# Substitutions in a minibinder against a RelE/ParE family toxin

The target is a type II toxin-antitoxin system RelE/ParE family toxin from Legionella sainthelensi.

Target sequence: MIINFQDKLTEDIFNEVSGRYSRKLPSELHKQAQRKLDMIHAATLINTLKIPPSNKLVKLCGNLSEYWRIKIDKQWAFIFR

Starting binder sequence: MSKVVRVTVPAEASERVRHLALYRAHMKAGGDAIIMYRIEPDGRLVIYYLAPEEEEDEEVSEEDQ

Modelled complex:
């Protein structure tokens, strides 16, 4: 079965964190991260990502002025362009 | 092949240091890559990205300016 590249990033990061901290990360966090990645890749216009408001979409400044950030939860976020 | 690289930025780091760490991560991962980060309860910024195997994990210091 071929796994999507976005799934690979999320999977690898969560495996890395679980291994280094010897603790089980919530499956809901993993699912939420995958949902947010799907939103990023499906959006043809950045304003689509303003919904849901929990994304807390912001445009970054300075050297990252071409980049945007959305939140996954209180602690985690993605940065992308 | 690629691997997950982790960059840890100290809680006392300035916004400039944090911003530069994120910028460097994007440069290392590729400009179109998606970067993931976490804010630890103690205030540390931990950045995760996929990069070529030769990239190493990093602990950022104030001197990395």
């Amino acid at each position: 079965m071929i796994i999507n590249f976005q799934d690979k990033l999320t999977e690898d990061i969560f495996n890395e964190v679980s291994g280094r901290y010897s603790r089980k990360l919530p499956s809901e966090l993993h699912k939420q991260a995958q949902r947010k990645l799907d939103m990023i890749h499906a959006a043809t216009l950045i304003n689509t990502l303003k919904i849901p408001p929990s994304n807390k979409l912001v445009k970054l400044c300075g050297n990252l002025s071409e980049y945007w950030r959305i939140k996954i939860d209180k602690q985690w976020a993605f940065i992308f362009r | 092949m690629s691997k997950v690289v982790r960059v840890t930025v100290p809680a006392e780091a300035s916004e400039r240091v944090r911003h530069l760490a994120l910028y460097r991560a994007h440069m290392k991962a590729g400009g179109d890559a998606i970067i993931m980060y976490r804010i630890e309860p103690d205030g540390r910024l931990v950045i995760y990205y996929l990069a070529p195997e030769e990239e190493e994990d990093e602990e950022v210091s104030e001197e990395d300016q």

Both structures and outcomes were computed rather than measured, with each design judged at its predicted interface.

## 1. D32Q and I39L

The first variant combined D32Q, in a binder loop, with I39L, in the second strand, and ranked about level with the starting design, which was kept. D32 had formed a salt bridge with target R81, whereas neutral Q32 only grazed R81 and Y67. L39 preserved the backbone pairing with target Q75. The salt bridge appeared dispensable, although the binder also moved and made new contacts near its N-terminus.

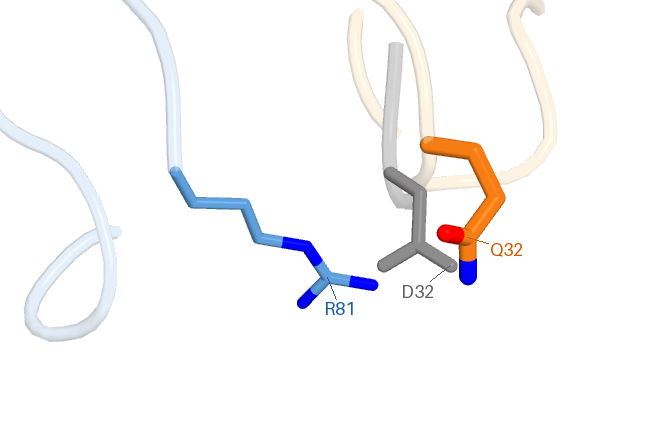
D32Q near target R81, with the old binder overlaid on the new pose, the old side chain gray, the new one orange and target residues blue. These views use one predicted model apiece and draw its polar contacts as dashes; the description keeps to bonds found in a majority of the models.

## 2. H26L and P41S

With H26L in the helix and P41S in a loop, the design ranked higher, and both substitutions were carried forward. H26 had rested against target L64, Y67 and I79. L26 kept the contacts with Y67 and I79, and its nonpolar side chain plausibly suited them better than a polar imidazole. Binder H19 also gained a hydrogen bond to target N63, and binder I35 met target I79. Position 41 only brushed target Q75 before and after, making leucine the likelier, though unproven, contributor.

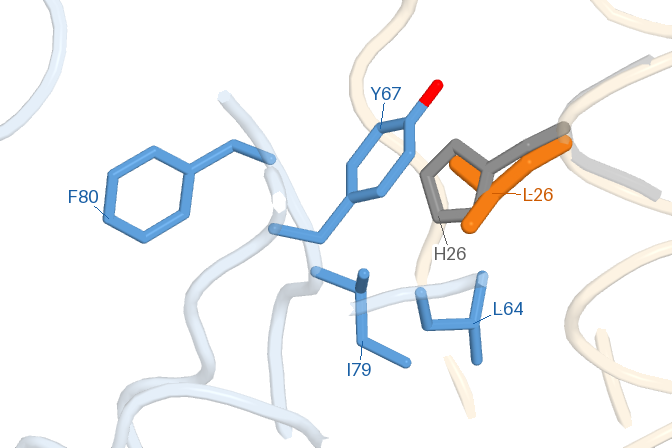
H26L with target L64, Y67, I79 and F80.

## 3. H19Y and I39L

Pairing H19Y in the helix with I39L in the second strand left the ranking essentially unchanged, so variant 2 remained the best design so far. H19 had hydrogen-bonded to target N63 and the backbone of C61. Y19 gave up those bonds but lay against C61 and L64, perhaps compensating through its larger ring. L39 again maintained the backbone bonds to target Q75.

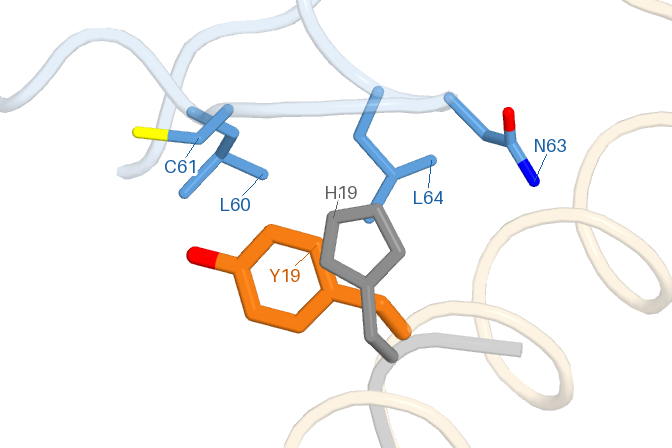
H19Y with target L60, C61, N63 and L64.

## 4. I35V and M36Q

The adjacent second-strand substitutions I35V and M36Q ranked much lower and were dropped. V35 still paired with the backbone of target I79 but lost isoleucine's side-chain contact. M36 had nestled among target I13, F14, W76 and F78. As the binder shifted, Q36 left I13 and F14, met Y21 and L25, and hydrogen-bonded to the Y21 backbone. A polar amide was probably a poor replacement for methionine in that hydrophobic pocket.

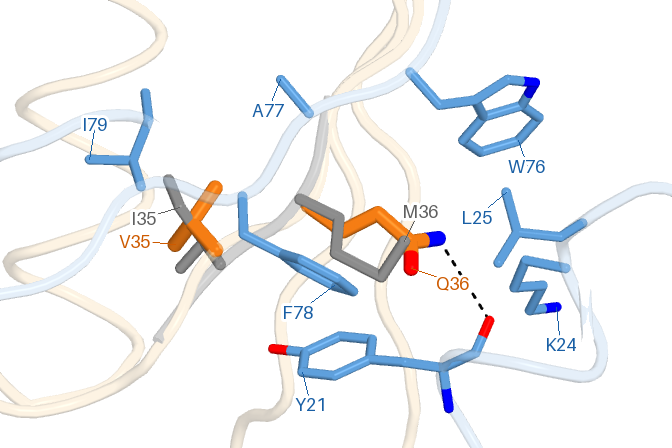
I35V and M36Q near target Y21, L25, W76, F78 and I79, with the old binder overlaid on the new pose.

## 5. L26P and I35R

A variant carrying L26P in the helix and I35R in the second strand ranked far worse and was discarded. Both original side chains had touched target I79, but the new complex could not be modelled reliably, so no new contacts could be assigned. Proline may have disrupted the helix, and arginine may have been unsuited to the nonpolar surroundings.

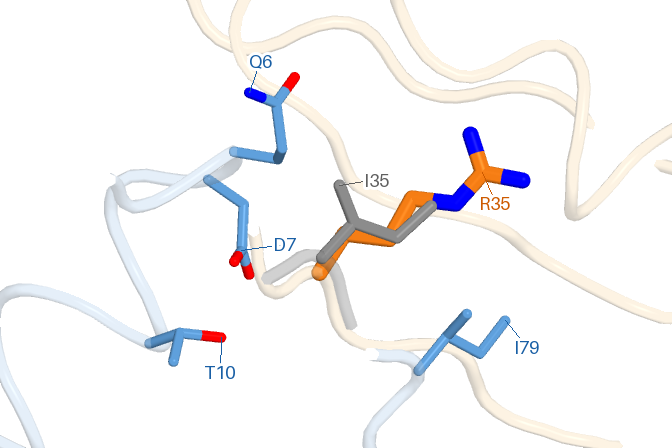
I35R with target Q6, D7, T10 and I79.

## 6. M36Q and L50H

Combining M36Q with L50H, in the third strand, was predicted to destabilize the complex greatly, and neither was kept. Q36 again lost target I13 and F14. In the altered binding position, H50 abandoned leucine's contact with target L9, lying instead against E16 and R20 and hydrogen-bonding to E16. The recurrence of M36Q strengthened the suspicion against it without isolating its effect.

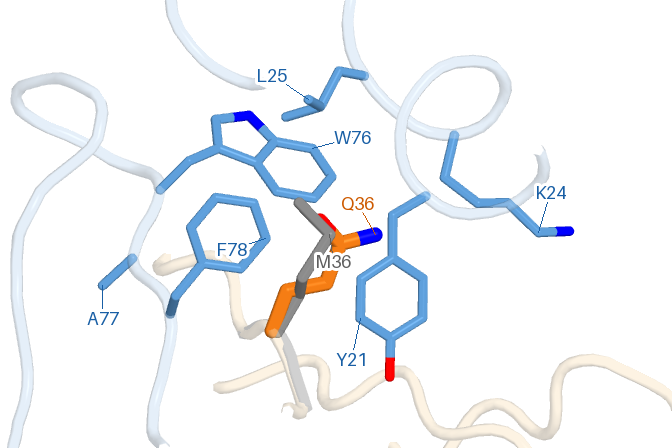
M36Q near target Y21, W76 and F78, with the old binder overlaid on the new pose.

## 7. R6H and Y23T

R6H in the first strand and Y23T in the helix together ranked much the same as the best design so far and were not adopted. R6 had sat against the like-charged target R20, while H6 made no persistent contact. T23 kept target L64 but lost tyrosine's contact with N63. Relief of repulsion may have offset the lost packing, although the binder's position changed too.

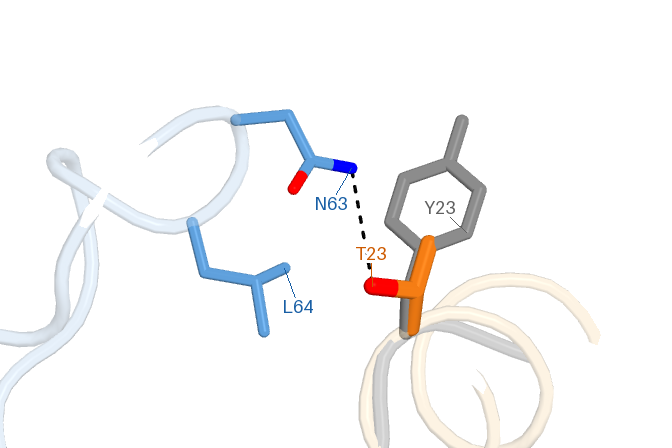
Y23T near target N63 and L64, with the old binder overlaid on the new pose.

## 8. L26N and Y37F

The ranking fell sharply with L26N in the helix and Y37F in the second strand, so both were set aside. N26 hydrogen-bonded to target Y67 but lost I79, and the binder moved. F37 reproduced tyrosine's contacts with target R69, A77 and I79, including the backbone pairing. This pointed tentatively to position 26, where a hydrogen bond seemed a poor exchange for nonpolar packing.

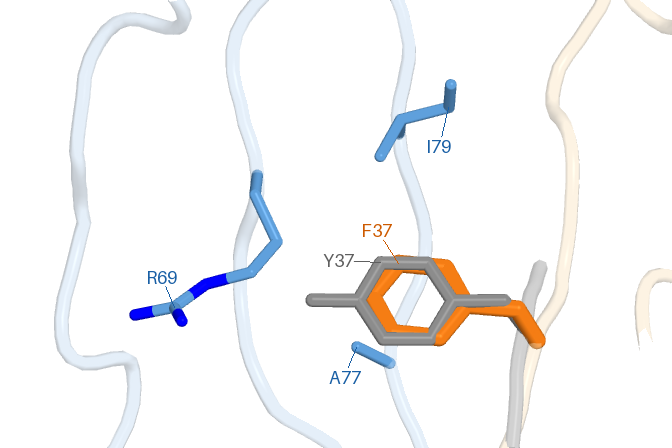
Y37F near target R69, A77 and I79, with the old binder overlaid on the new pose.

## 9. R38A and R44Q

Removing arginines from the second and third strands, through R38A and R44Q, gave a far lower ranking, and the variant was discarded. A38 still touched target W76, and position 44 had no lasting target contact in either form, so local contacts explained little. The binder did shift, however, and its M36 lost target I13 and F14.

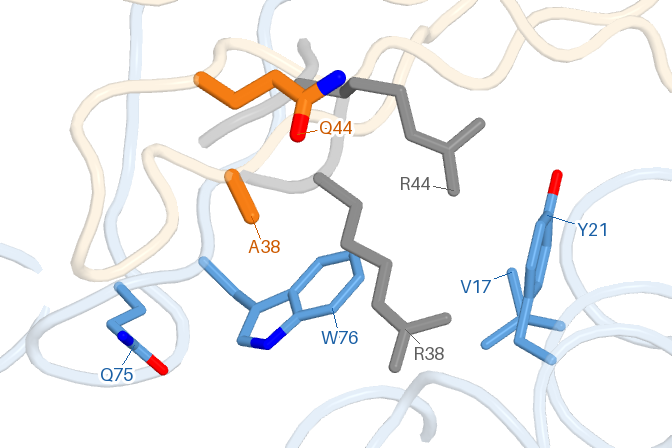
R38A and R44Q with target V17, Y21, Q75 and W76.

## 10. S2L and A25S

The variant with S2L in the first strand and A25S in the helix ranked better and became the best design so far. Neither position consistently touched the target before or after. Binder M36 gained a contact with target T10, but the contacts offered no clear explanation for the improvement.

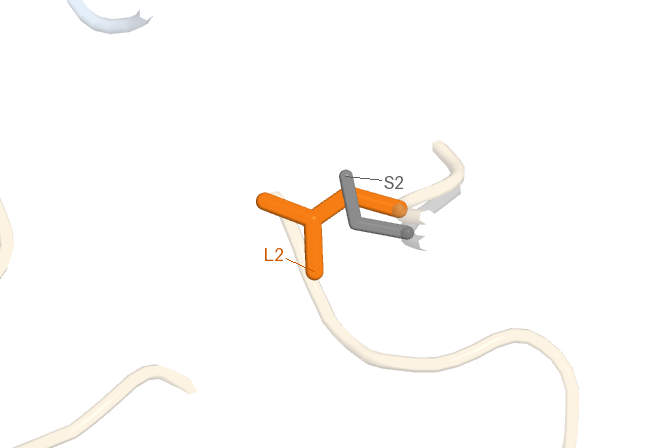
S2L, with no target residue close enough to be drawn.

## 11. L50K and E62A

Adding L50K in the third strand and E62A in the C-terminal tail was predicted to stabilize the complex, and both were carried forward. K50 retained leucine's contact with target L9 and added a salt bridge to D12. Lysine likely suited this boundary because its hydrocarbon stem could cover a nonpolar residue while its charged tip reached an acidic one. Position 62 stayed clear of the target, although a contribution from it could not be excluded.

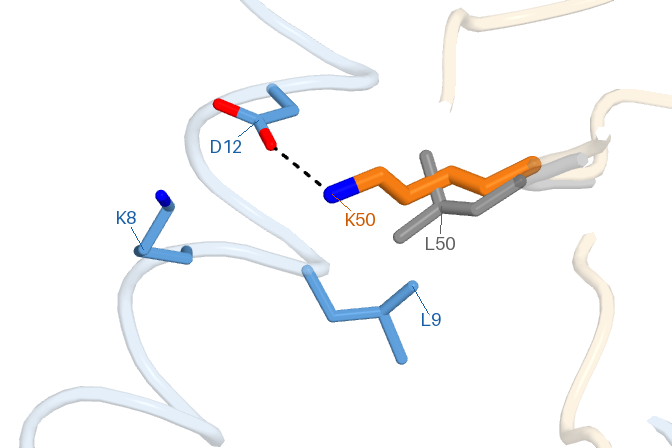
L50K with target K8, L9 and D12.

## 12. A33I and I34K

A33I and I34K, in the loop before the second strand, ranked far below variant 11 and were dropped. I34 had been lodged among target L9, L37, F78 and F80. I33, replacing an alanine that made little contact, took over that site, while K34 lay beside target Y67 and the positively charged R81. Binder G31 lost its backbone hydrogen bonds to those residues. Loop rearrangement and charge repulsion probably outweighed refilling the pocket.

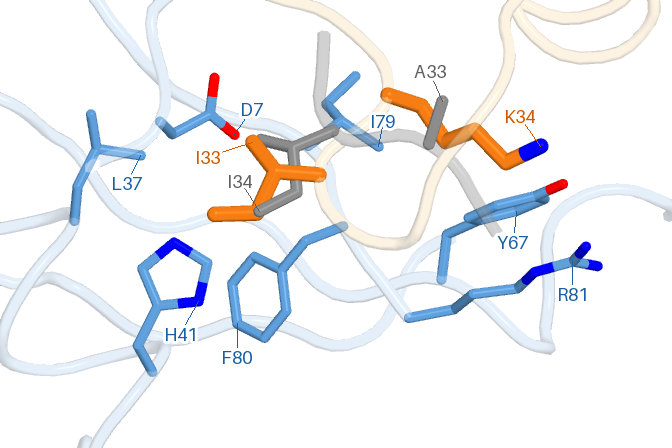
A33I and I34K with target L37, Y67, I79, F80 and R81.

## 13. I35E and Y37W

The second-strand pair I35E and Y37W also ranked much worse and was not kept. The original residues had paired with the backbones of target I79 and A77, and both side chains had touched I79. The variant's placement was too uncertain for its contacts to be read. A charge beside I79, the bulk of tryptophan, or both may have disturbed the pairing.

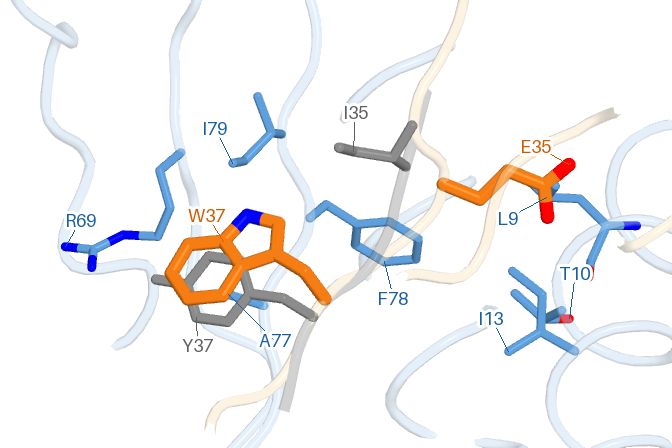
I35E and Y37W near target R69, A77, F78 and I79, with the variant overlaid on the earlier design's pose.

## 14. L26F and I34L

Introducing L26F in the helix and I34L in the loop lowered the ranking greatly, leaving variant 11 in place. F26 added target L64 to leucine's contacts, but binder I35 lost target I79. L34 kept target L37 and F78 while losing L9 and F80. Both replacements were hydrophobic, which suggested that shape mattered at one or both sites.

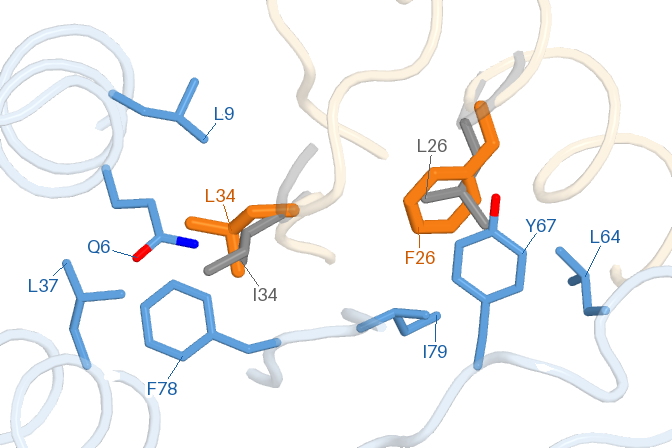
L26F and I34L with target L9, L37, L64, Y67, F78 and I79.

## 15. M36Y and R38M

With M36Y and R38M in the second strand, the complex was predicted to be strongly destabilized, and both were discarded. Y36 kept methionine's partners, reached target L9 and I72, and hydrogen-bonded to T10. M38 touched target Q75 and W76, as arginine had. The contacts did not explain the decline; the ring may have crowded the pocket, or the loss of arginine's charge may have mattered.

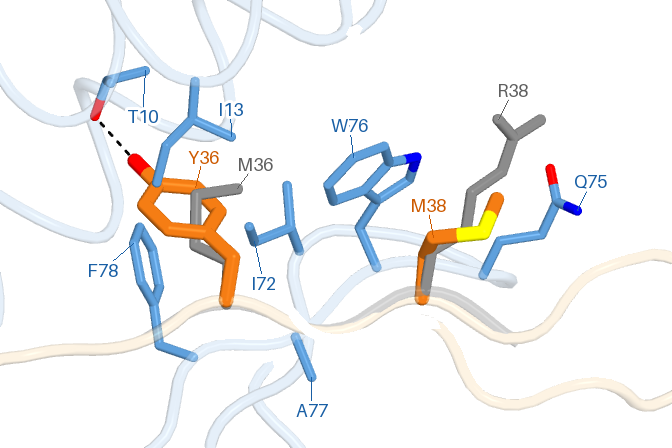
M36Y and R38M with target T10, I13, I72, Q75, W76 and F78.

## 16. L22I and I39V

L22I in the helix and I39V in the second strand made no appreciable difference to the ranking and were not adopted. I22 kept target I79 and added L64, while binder H19 lost its bond to the target C61 backbone. V39 preserved the bonds to target Q75, consistent with this position acting mainly through its backbone.

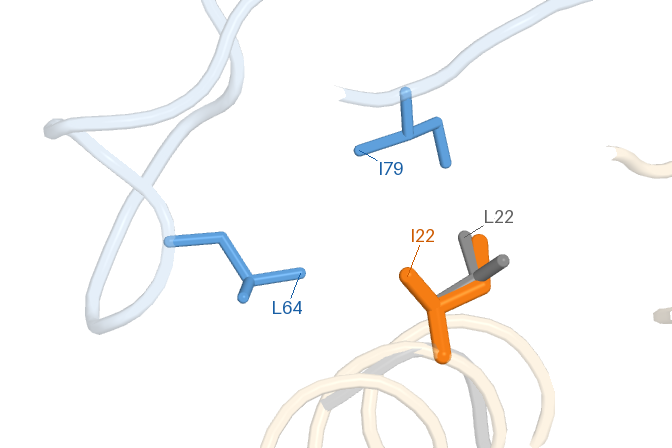
L22I with target L64 and I79.

## The final design

Variant 11 was the best overall and ranked far higher than the start, with a confidently predicted interface. It carried S2L, A25S, H26L, P41S, L50K and E62A.

Final binder sequence: MLKVVRVTVPAEASERVRHLALYRSLMKAGGDAIIMYRIESDGRLVIYYKAPEEEEDEEVSAEDQ

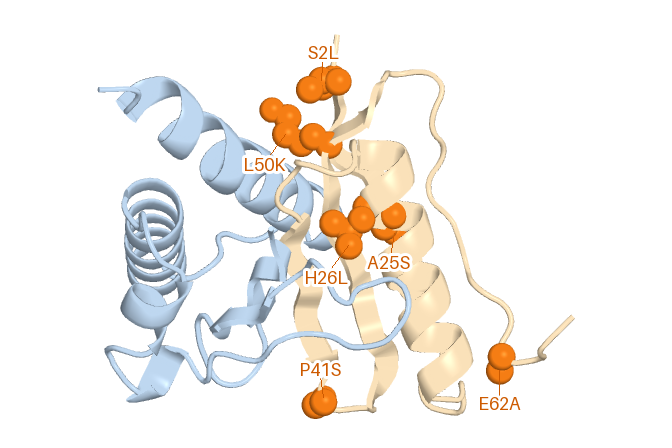
The final complex, with the target pale blue, the binder pale orange and side chains that differ from the start as orange spheres.

## What this target wants from a binder

The predictions favored a binder strand paired through positions 35, 37 and 39 with target I79, A77 and Q75, flanked by well-fitted nonpolar side chains. These were I34 against target L9, L37, F78 and F80; M36 against I13, F14, W76 and F78; I35 and Y37 over I79; and L26 against Y67 and I79. At the edge, they favored lysine at binder position 50, spanning target L9 and D12, and keeping arginine at 38. Binder positions 6, 19, 22, 23, 32 and 39 tolerated the replacements tried.

Because substitutions came in pairs, individual assignments remained inferences. Taken together, the predictions argued against polar or charged residues at binder positions 26 and 34 to 36, proline in the helix, and larger aromatic rings at 26, 36 or 37, even where a replacement added contacts.